User: The target is Na+-translocating membrane potential-generating system MpsC domain-containing protein, from Bacillota.

Target sequence: MGDNLINAFSREKTKPKLSEQQRKKLQHEFKLHMEQYFKQKLGKGVDYTKVTICEDMLVIRGEGFLTEPEKFIAQTPSGRRTIRAARSHVALQHFQDNIRYFEEKLGAKVIHNIGGMEPDKDFWMNTLIFDRSFT

Starting nanobody, numbered sequentially: DVQLVESGGGLVQAGGSLGLSCAASGTIFGISFMGWYRQAPGKQREMVATSLSEDDAIYADSAKGRFTISRDNAKNTVYLQMNSLKPEDTAVYYCNYLVYSGGVVKGDYWGQGTQVTVSS

Computed backbone of the complex, before any changes:
Amino acid sequence: MGDNLINAFSREKTKPKLSEQQRKKLQHEFKLHMEQYFKQKLGKGVDYTKVTICEDMLVIRGEGFLTEPEKFIAQTPSGRRTIRAARSHVALQHFQDNIRYFEEKLGAKVIHNIGGMEPDKDFWMNTLIFDRSFT
Amino acid sequence: DVQLVESGGGLVQAGGSLGLSCAASGTIFGISFMGWYRQAPGKQREMVATSLSEDDAIYADSAKGRFTISRDNAKNTVYLQMNSLKPEDTAVYYCNYLVYSGGVVKGDYWGQGTQVTVSS
Repeated sequence: MGDNLINAFSREKTKPKLSEQQRKKLQHEFKLHMEQYFKQKLGKGVDYTKVTICEDMLVIRGEGFLTEPEKFIAQTPSGRRTIRAARSHVALQHFQDNIRYFEEKLGAKVIHNIGGMEPDKDFWMNTLIFDRSFT
Repeated sequence: DVQLVESGGGLVQAGGSLGLSCAASGTIFGISFMGWYRQAPGKQREMVATSLSEDDAIYADSAKGRFTISRDNAKNTVYLQMNSLKPEDTAVYYCNYLVYSGGVVKGDYWGQGTQVTVSS
């Protein structure tokens, strides 16, 4: 009985670093999760997604989210600005929607959510910073 | 649920003018880009002009100074006025309506195209 209370308290305060195998498995799992999320939300999905867990960071980046019209529009400065405005609010929301999933899988809390895009390169990147290091 | 209907294409002599229009049917909400694209035989489709808003537009270099895009949001209609036409402007012209709602592309709609032929 007392062992359960002590173990629960200790478990909350002492979370081990990810092994290399665990890190790679989670990176792949998160890649698939976000690709499914984007396909569901964007219809067309994205061409490429990469997930990196390093220190206290989960970095998610990708390519191939622009539609054909946007690829042309993004070749001008005003077009890039307008695409960023039309999409950037929701880019943060996409990662906001998935924060609980990442927190549960990693056993940590997100303290920063920041990202951006380069429309002329059909590229986006988001970083979630957690309250502990994983590596 | 959104259908685009282009009109105004045809045959014209070099130096002449044509006006294209594209009307969207159905209910459209949110931020929208309305644009004109063209595809000549054996070439890839390219942007001609895009209306980013009622007050802002972008143009391909080949269209600047000769073509003017405008839109009427109340009628869900986009127009392309083409002046000083050249034989190299010969192509099928397509309208595109790109709709954002909640920061997501809700629709990427294309018309069936209208032929523009400019004789020398």

Expert: All structures and binding outcomes here are computed, not measured.

User: Binder Ile58, in CDR2, rests against target Ile73 and Thr76. Would Ile58Asp be a step backward?

Expert: Yes, predicted binding worsens, so the starting design remains the reference. No reliable pose emerges, but losing a nonpolar contact may be costly in this setting.

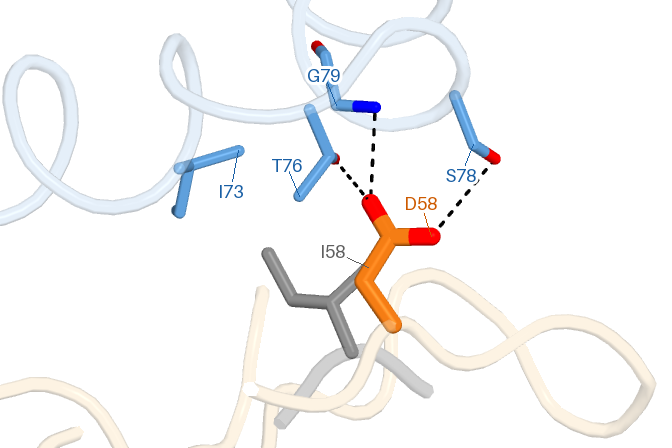
Ile58Asp near target Ile73 and Thr76, with the old side chain gray, the new one orange and target residues blue. Here and below, any dashes link polar atoms that lie close in one sampled model; the text counts only contacts that most of the models share.

User: In CDR3, Leu98 contacts target Thr67 and Glu70, Tyr100 hydrogen-bonds to Glu70 and lies against Ala86 and Arg87, and Gly102 and Gly103 graze the target around Val90. How is binding affected by Leu98Tyr+Tyr100His+Gly102Ser+Gly103Glu?

Expert: Negatively, by prediction, and the binder cannot be placed with confidence. The shorter histidine may not reach Glu70, though any of the four changes could contribute.

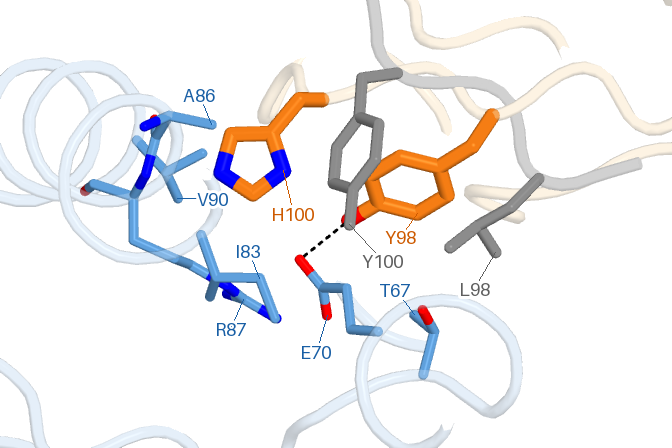
Tyr100His and Leu98Tyr near target Thr67, Glu70, Ala86 and Arg87.

User: Met34, in CDR1, has no steady contact, and Asp56, in CDR2, brushes target Ser78. Is Met34Pro+Asp56Leu favourable?

Expert: Yes, predicted binding improves greatly, making this the reference. Pro34 has no steady contact either, and Leu56 only skims target Thr82. Binder Phe33, Tyr100 and Val105 gain target Ala86, Val90 and Leu42 respectively, while some other contacts lapse. The proline or the lost charge may reseat the loops.

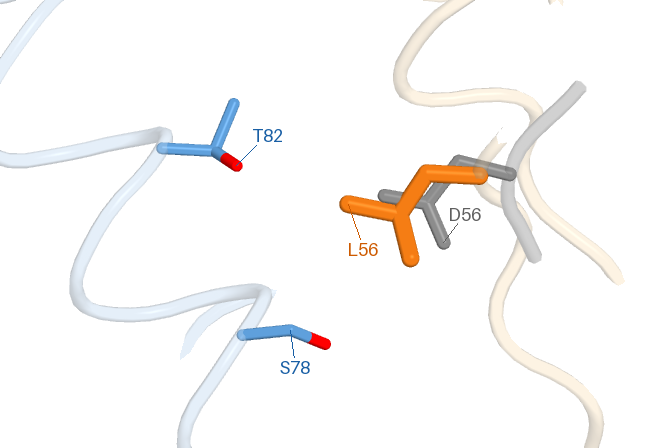
Asp56Leu near target Ser78 and Thr82.

User: In CDR3, Asn96 touches target Pro69, Tyr100 bonds to Glu70, Val105 meets Leu42, Arg87 and Val90, and Gly107 grazes Thr67 and Pro69. Would Asn96Asp+Tyr100Phe+Val105Leu+Gly107Lys set the binder back?

Expert: Yes, predicted binding worsens sharply, with no dependable pose. Phenylalanine lacks the hydroxyl that bonds to Glu70, one plausible cause among four changes.

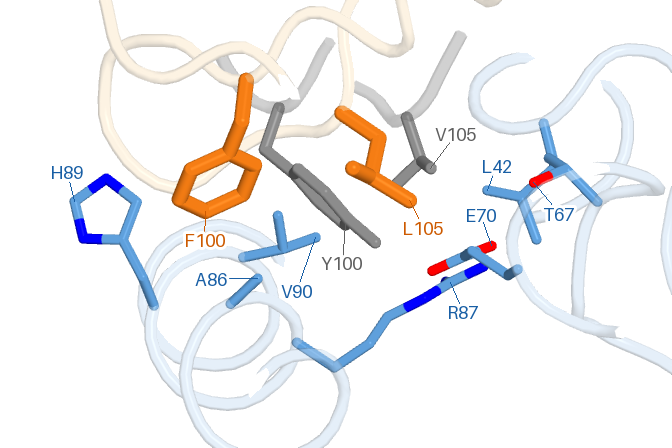
Tyr100Phe and Val105Leu laid onto the earlier pose, near target Leu42, Glu70, Arg87 and Val90.

User: Ala57, in CDR2, has no lasting target contact. What does Ala57Ser do to binding?

Expert: It improves it in the predictions, and this becomes the reference. Ser57 makes no lasting contact either, so the contacts don't explain the gain.

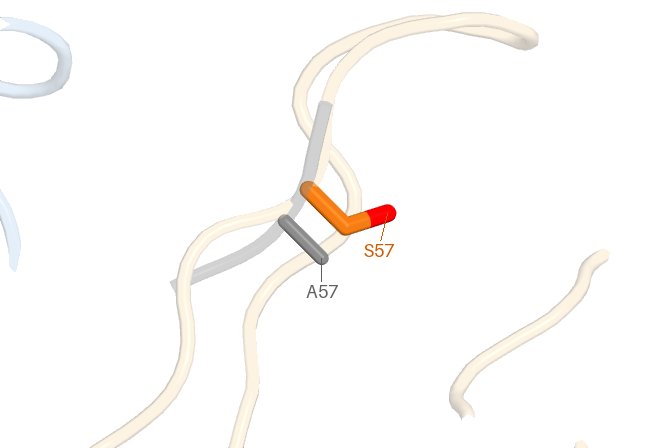
Ala57Ser, with no target residue close enough to draw.

User: Binder Leu56 skims target Thr82, and Asn96 sits against Pro69. Is Leu56Met+Asn96Gly a favourable change?

Expert: No, it is predicted to be very unfavourable, and the pose is uncertain. Glycine leaves no side chain to meet Pro69 and may loosen the base of CDR3, though the methionine could share the blame.

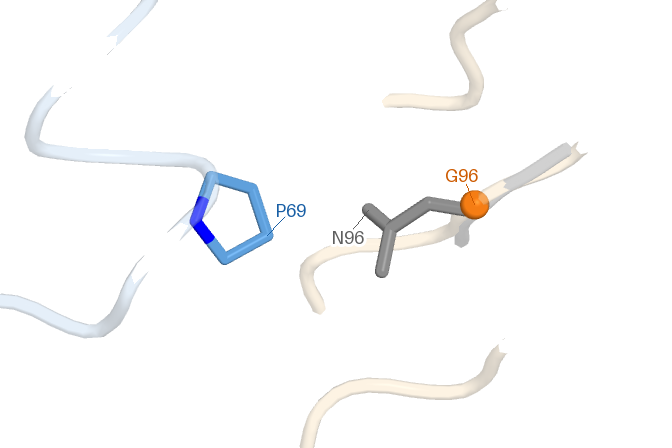
Asn96Gly laid onto the earlier pose, beside target Pro69.

User: Leu52, in CDR2, contacts target Ile73 and Thr82, while Tyr100 bonds to Glu70 and covers Ala86, Arg87 and Val90. Would Leu52Val+Tyr100Phe be a step backward?

Expert: Yes, modelled binding falls steeply, without a trustworthy pose. Both changes trim an interface side chain, so shorter reach, the missing hydroxyl or both may be responsible.

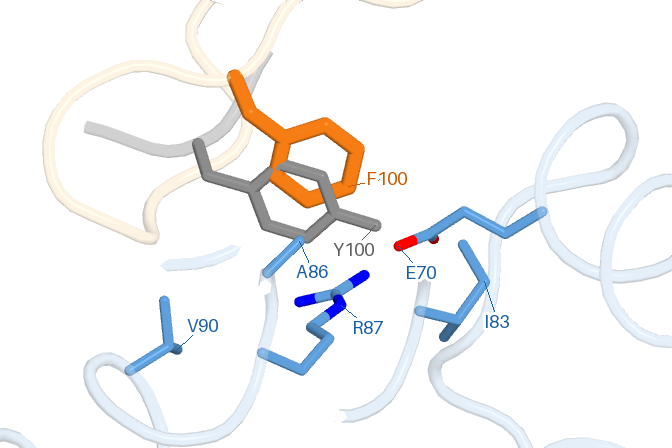
Tyr100Phe near target Glu70, Ala86, Arg87 and Val90.

User: Thr50 and Ile58, in CDR2, both lean on target Ile73. How is binding affected by Thr50Ile+Ile58Asp?

Expert: It isn't, really, by prediction, so the reference stays. Ile50 keeps the Ile73 contact, and Asp58 hydrogen-bonds to target Thr76, Ser78 and the Gly79 backbone. Those bonds may offset the lost packing. Aspartate could be tolerated this time because of Ile50 or the changes already carried forward.

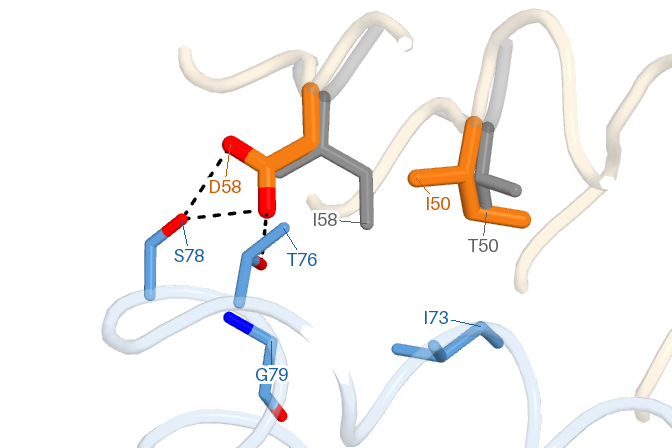
Ile58Asp and Thr50Ile near target Ile73, Thr76, Ser78 and Gly79.

User: Binder Thr50 touches target Ile73, Leu56 grazes Thr82, Tyr100 bonds to Glu70, and Val104 rests on Lys41. Is Thr50Trp+Leu56Ala+Tyr100Ile+Val104Gln favourable?

Expert: No, predicted binding is far worse, and no convincing pose appears. Isoleucine gives up both the tyrosine's ring and its hydroxyl, and tryptophan may crowd Ile73, but neither effect is isolated.

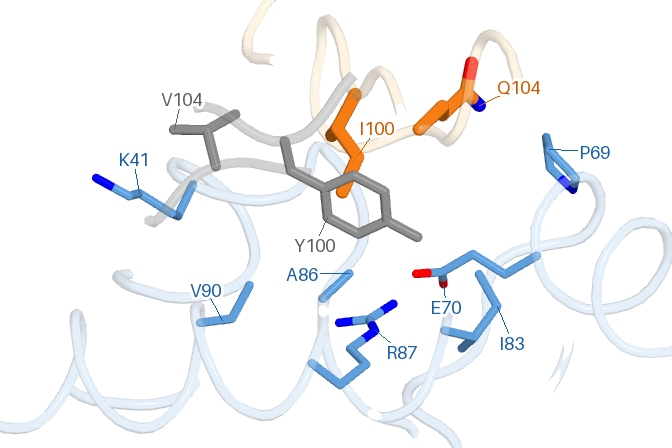
Tyr100Ile and Val104Gln near target Lys41, Glu70, Ala86 and Arg87.

User: Binder Leu52 lies against target Ile73 and Thr82, and Leu98 against Pro69 and Glu70. Would Leu52Ala+Leu98Lys lose ground?

Expert: Yes, a great deal in the predictions, leaving the pose unresolved. Alanine probably opens a gap, and lysine may fit poorly against Pro69 despite the acidic Glu70 nearby.

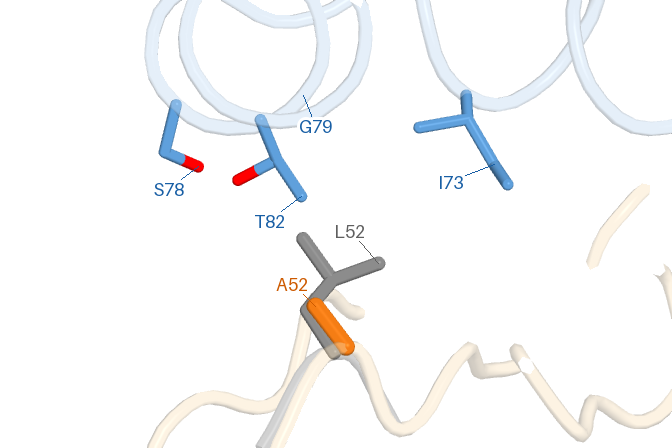
Leu52Ala laid onto the earlier pose, near target Ile73 and Thr82.

User: Phe33, in CDR1, contacts target Thr82 and Ala86. In CDR3, Val104 meets Lys41, Lys106 has no steady partner, and Gly107 brushes Thr67 and Pro69. How does binding respond to Phe33Ile+Val104Trp+Lys106Glu+Gly107Phe?

Expert: Very negatively, as modelled. Ile33 only grazes target Ile73 and Thr82, Trp104 keeps Lys41, and Glu106 has no partner. Phe107 takes over target Leu42 and Arg87 from binder Val105, and Gly103 loses a backbone hydrogen bond to target His94. The added bulk may displace CDR3, and Ile33 may fit poorly.

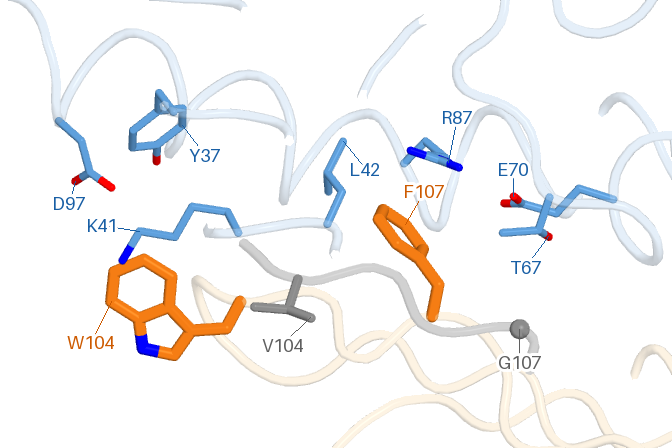
Val104Trp and Gly107Phe near target Lys41, Leu42 and Arg87.

User: Binder Leu52 sits on target Ile73 and Thr82, and Asn96 on Pro69. Is Leu52Thr+Asn96Val a favourable change?

Expert: No, it is computed to be strongly unfavourable. Thr52 keeps both contacts, but Val96 loses Pro69. In the framework, binder Tyr37 leaves target Pro69 and Phe72, and Arg45 loses its salt bridge to Glu68, suggesting that the whole binder shifts.

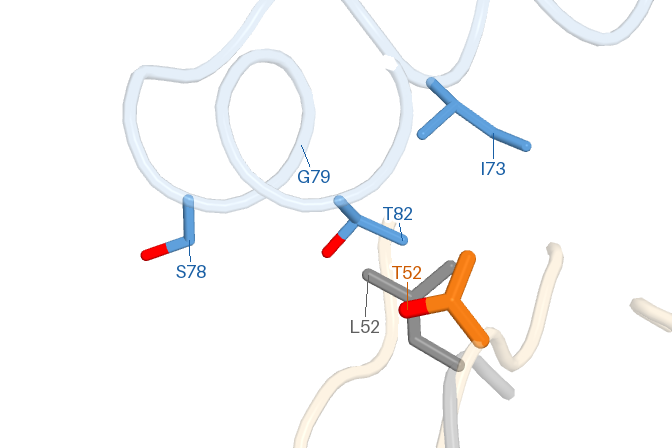
Leu52Thr near target Ile73 and Thr82.

User: Phe29, in CDR1, has no steady contact, and Val104 rests on target Lys41. Would Phe29Ile+Val104Ala be a step backward?

Expert: No, a predicted step forward, and the new reference. Ile29 also lacks a steady contact, and Ala104 just brushes Lys41. Close packing there seems dispensable, but the contacts don't account for the gain.

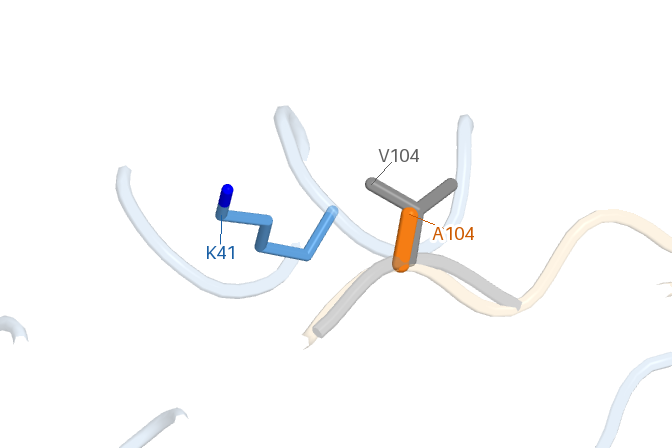
Val104Ala beside target Lys41.

User: Binder Phe33 touches target Thr82, and the Gly103 backbone hydrogen-bonds to His94. How is binding affected by Phe33Ile+Gly103Met?

Expert: It drops sharply in the predictions. Ile33 again only skims target Ile73 and Thr82, and Met103 loses His94. Binder Val105 loses target Leu42, Arg87 and a backbone bond with Lys41. Glycine may permit a turn that seats CDR3, though Ile33 could also contribute.

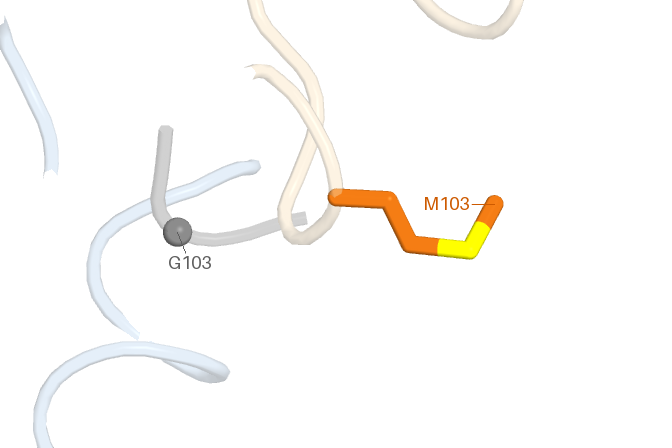
Gly103Met, with the old binder laid onto the new pose and no target residue close enough to draw.

User: Binder Phe33 contacts target Thr82, Leu56 grazes Ser78 and Thr82, and Val99 and Ser101 in CDR3 have no steady contacts. Is Phe33Leu+Leu56Gln+Val99Ile+Ser101Asn favourable?

Expert: Yes, predicted binding improves, and this becomes the reference. Leu33 keeps Thr82, Gln56 brushes target Ser78 and Arg81, and Ile99 and Asn101 still lack partners. Binder Leu52 gains target Ser78 and Gly79, and Ile58 gains Thr76, although Val105 loses its backbone bond with Lys41. A snugger CDR2 may help, but no single change can be credited.

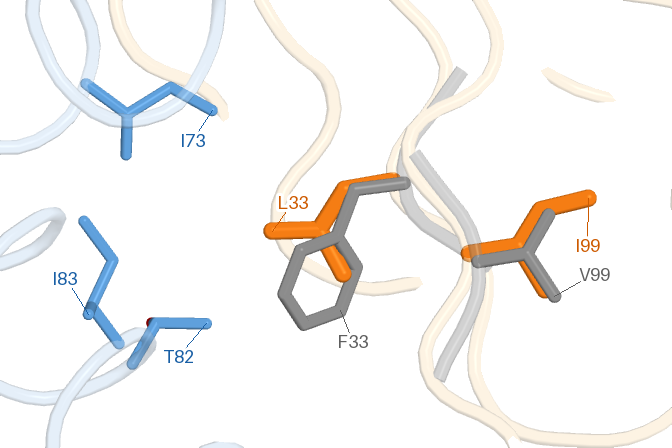
Phe33Leu and Val99Ile near target Ile73, Thr82 and Ile83.

User: Which design is best overall, and what does this target want?

Expert: That last reference, predicted to bind far better than the start. It carries Phe29Ile+Phe33Leu+Met34Pro+Asp56Gln+Ala57Ser+Val99Ile+Ser101Asn+Val104Ala.

Final sequence: DVQLVESGGGLVQAGGSLGLSCAASGTIIGISLPGWYRQAPGKQREMVATSLSEDQSIYADSAKGRFTISRDNAKNTVYLQMNSLKPEDTAVYYCNYLIYNGGAVKGDYWGQGTQVTVSS

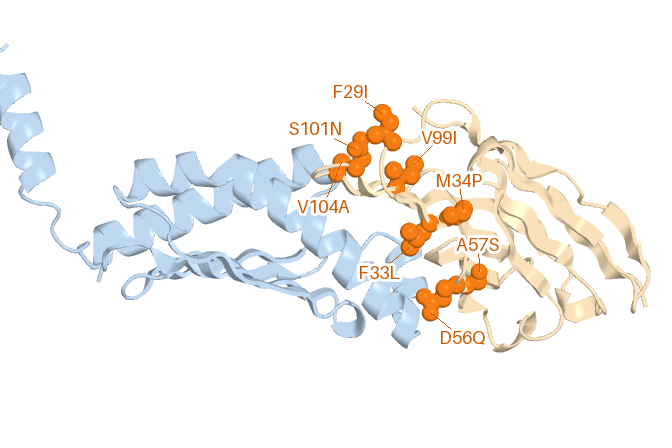
The final complex, target pale blue and binder pale orange, with side chains that differ from the start as orange spheres.

The predictions favour a binder that covers the target's mostly helical surface with both loops and framework. In CDR3, that means Tyr100, with its ring on target Ala86 and Arg87 and its hydroxyl available to Glu70; Asn96 and Leu98 against Pro69; a flexible Gly103 bonding to His94; and a compact, nonpolar Val105 against Leu42, Arg87 and Val90.

Around target Ile73 and Thr82, they favour leucine or phenylalanine at binder position 33, leucine at 52, and Thr50 with Ile58, although Ile50 with Asp58 does about as well. In the framework, Tyr37 and Met47 cover target Phe72, while Arg45 and Trp110 meet Glu68.

They argue against replacing binder Tyr100, Asn96, Leu98 or Gly103, shortening Leu52, putting isoleucine at 33, or adding bulk at 107, though all these changes come in combinations. The predicted gains come mostly with changes at the edge of the interface or outside it, leaving its central side chains in place.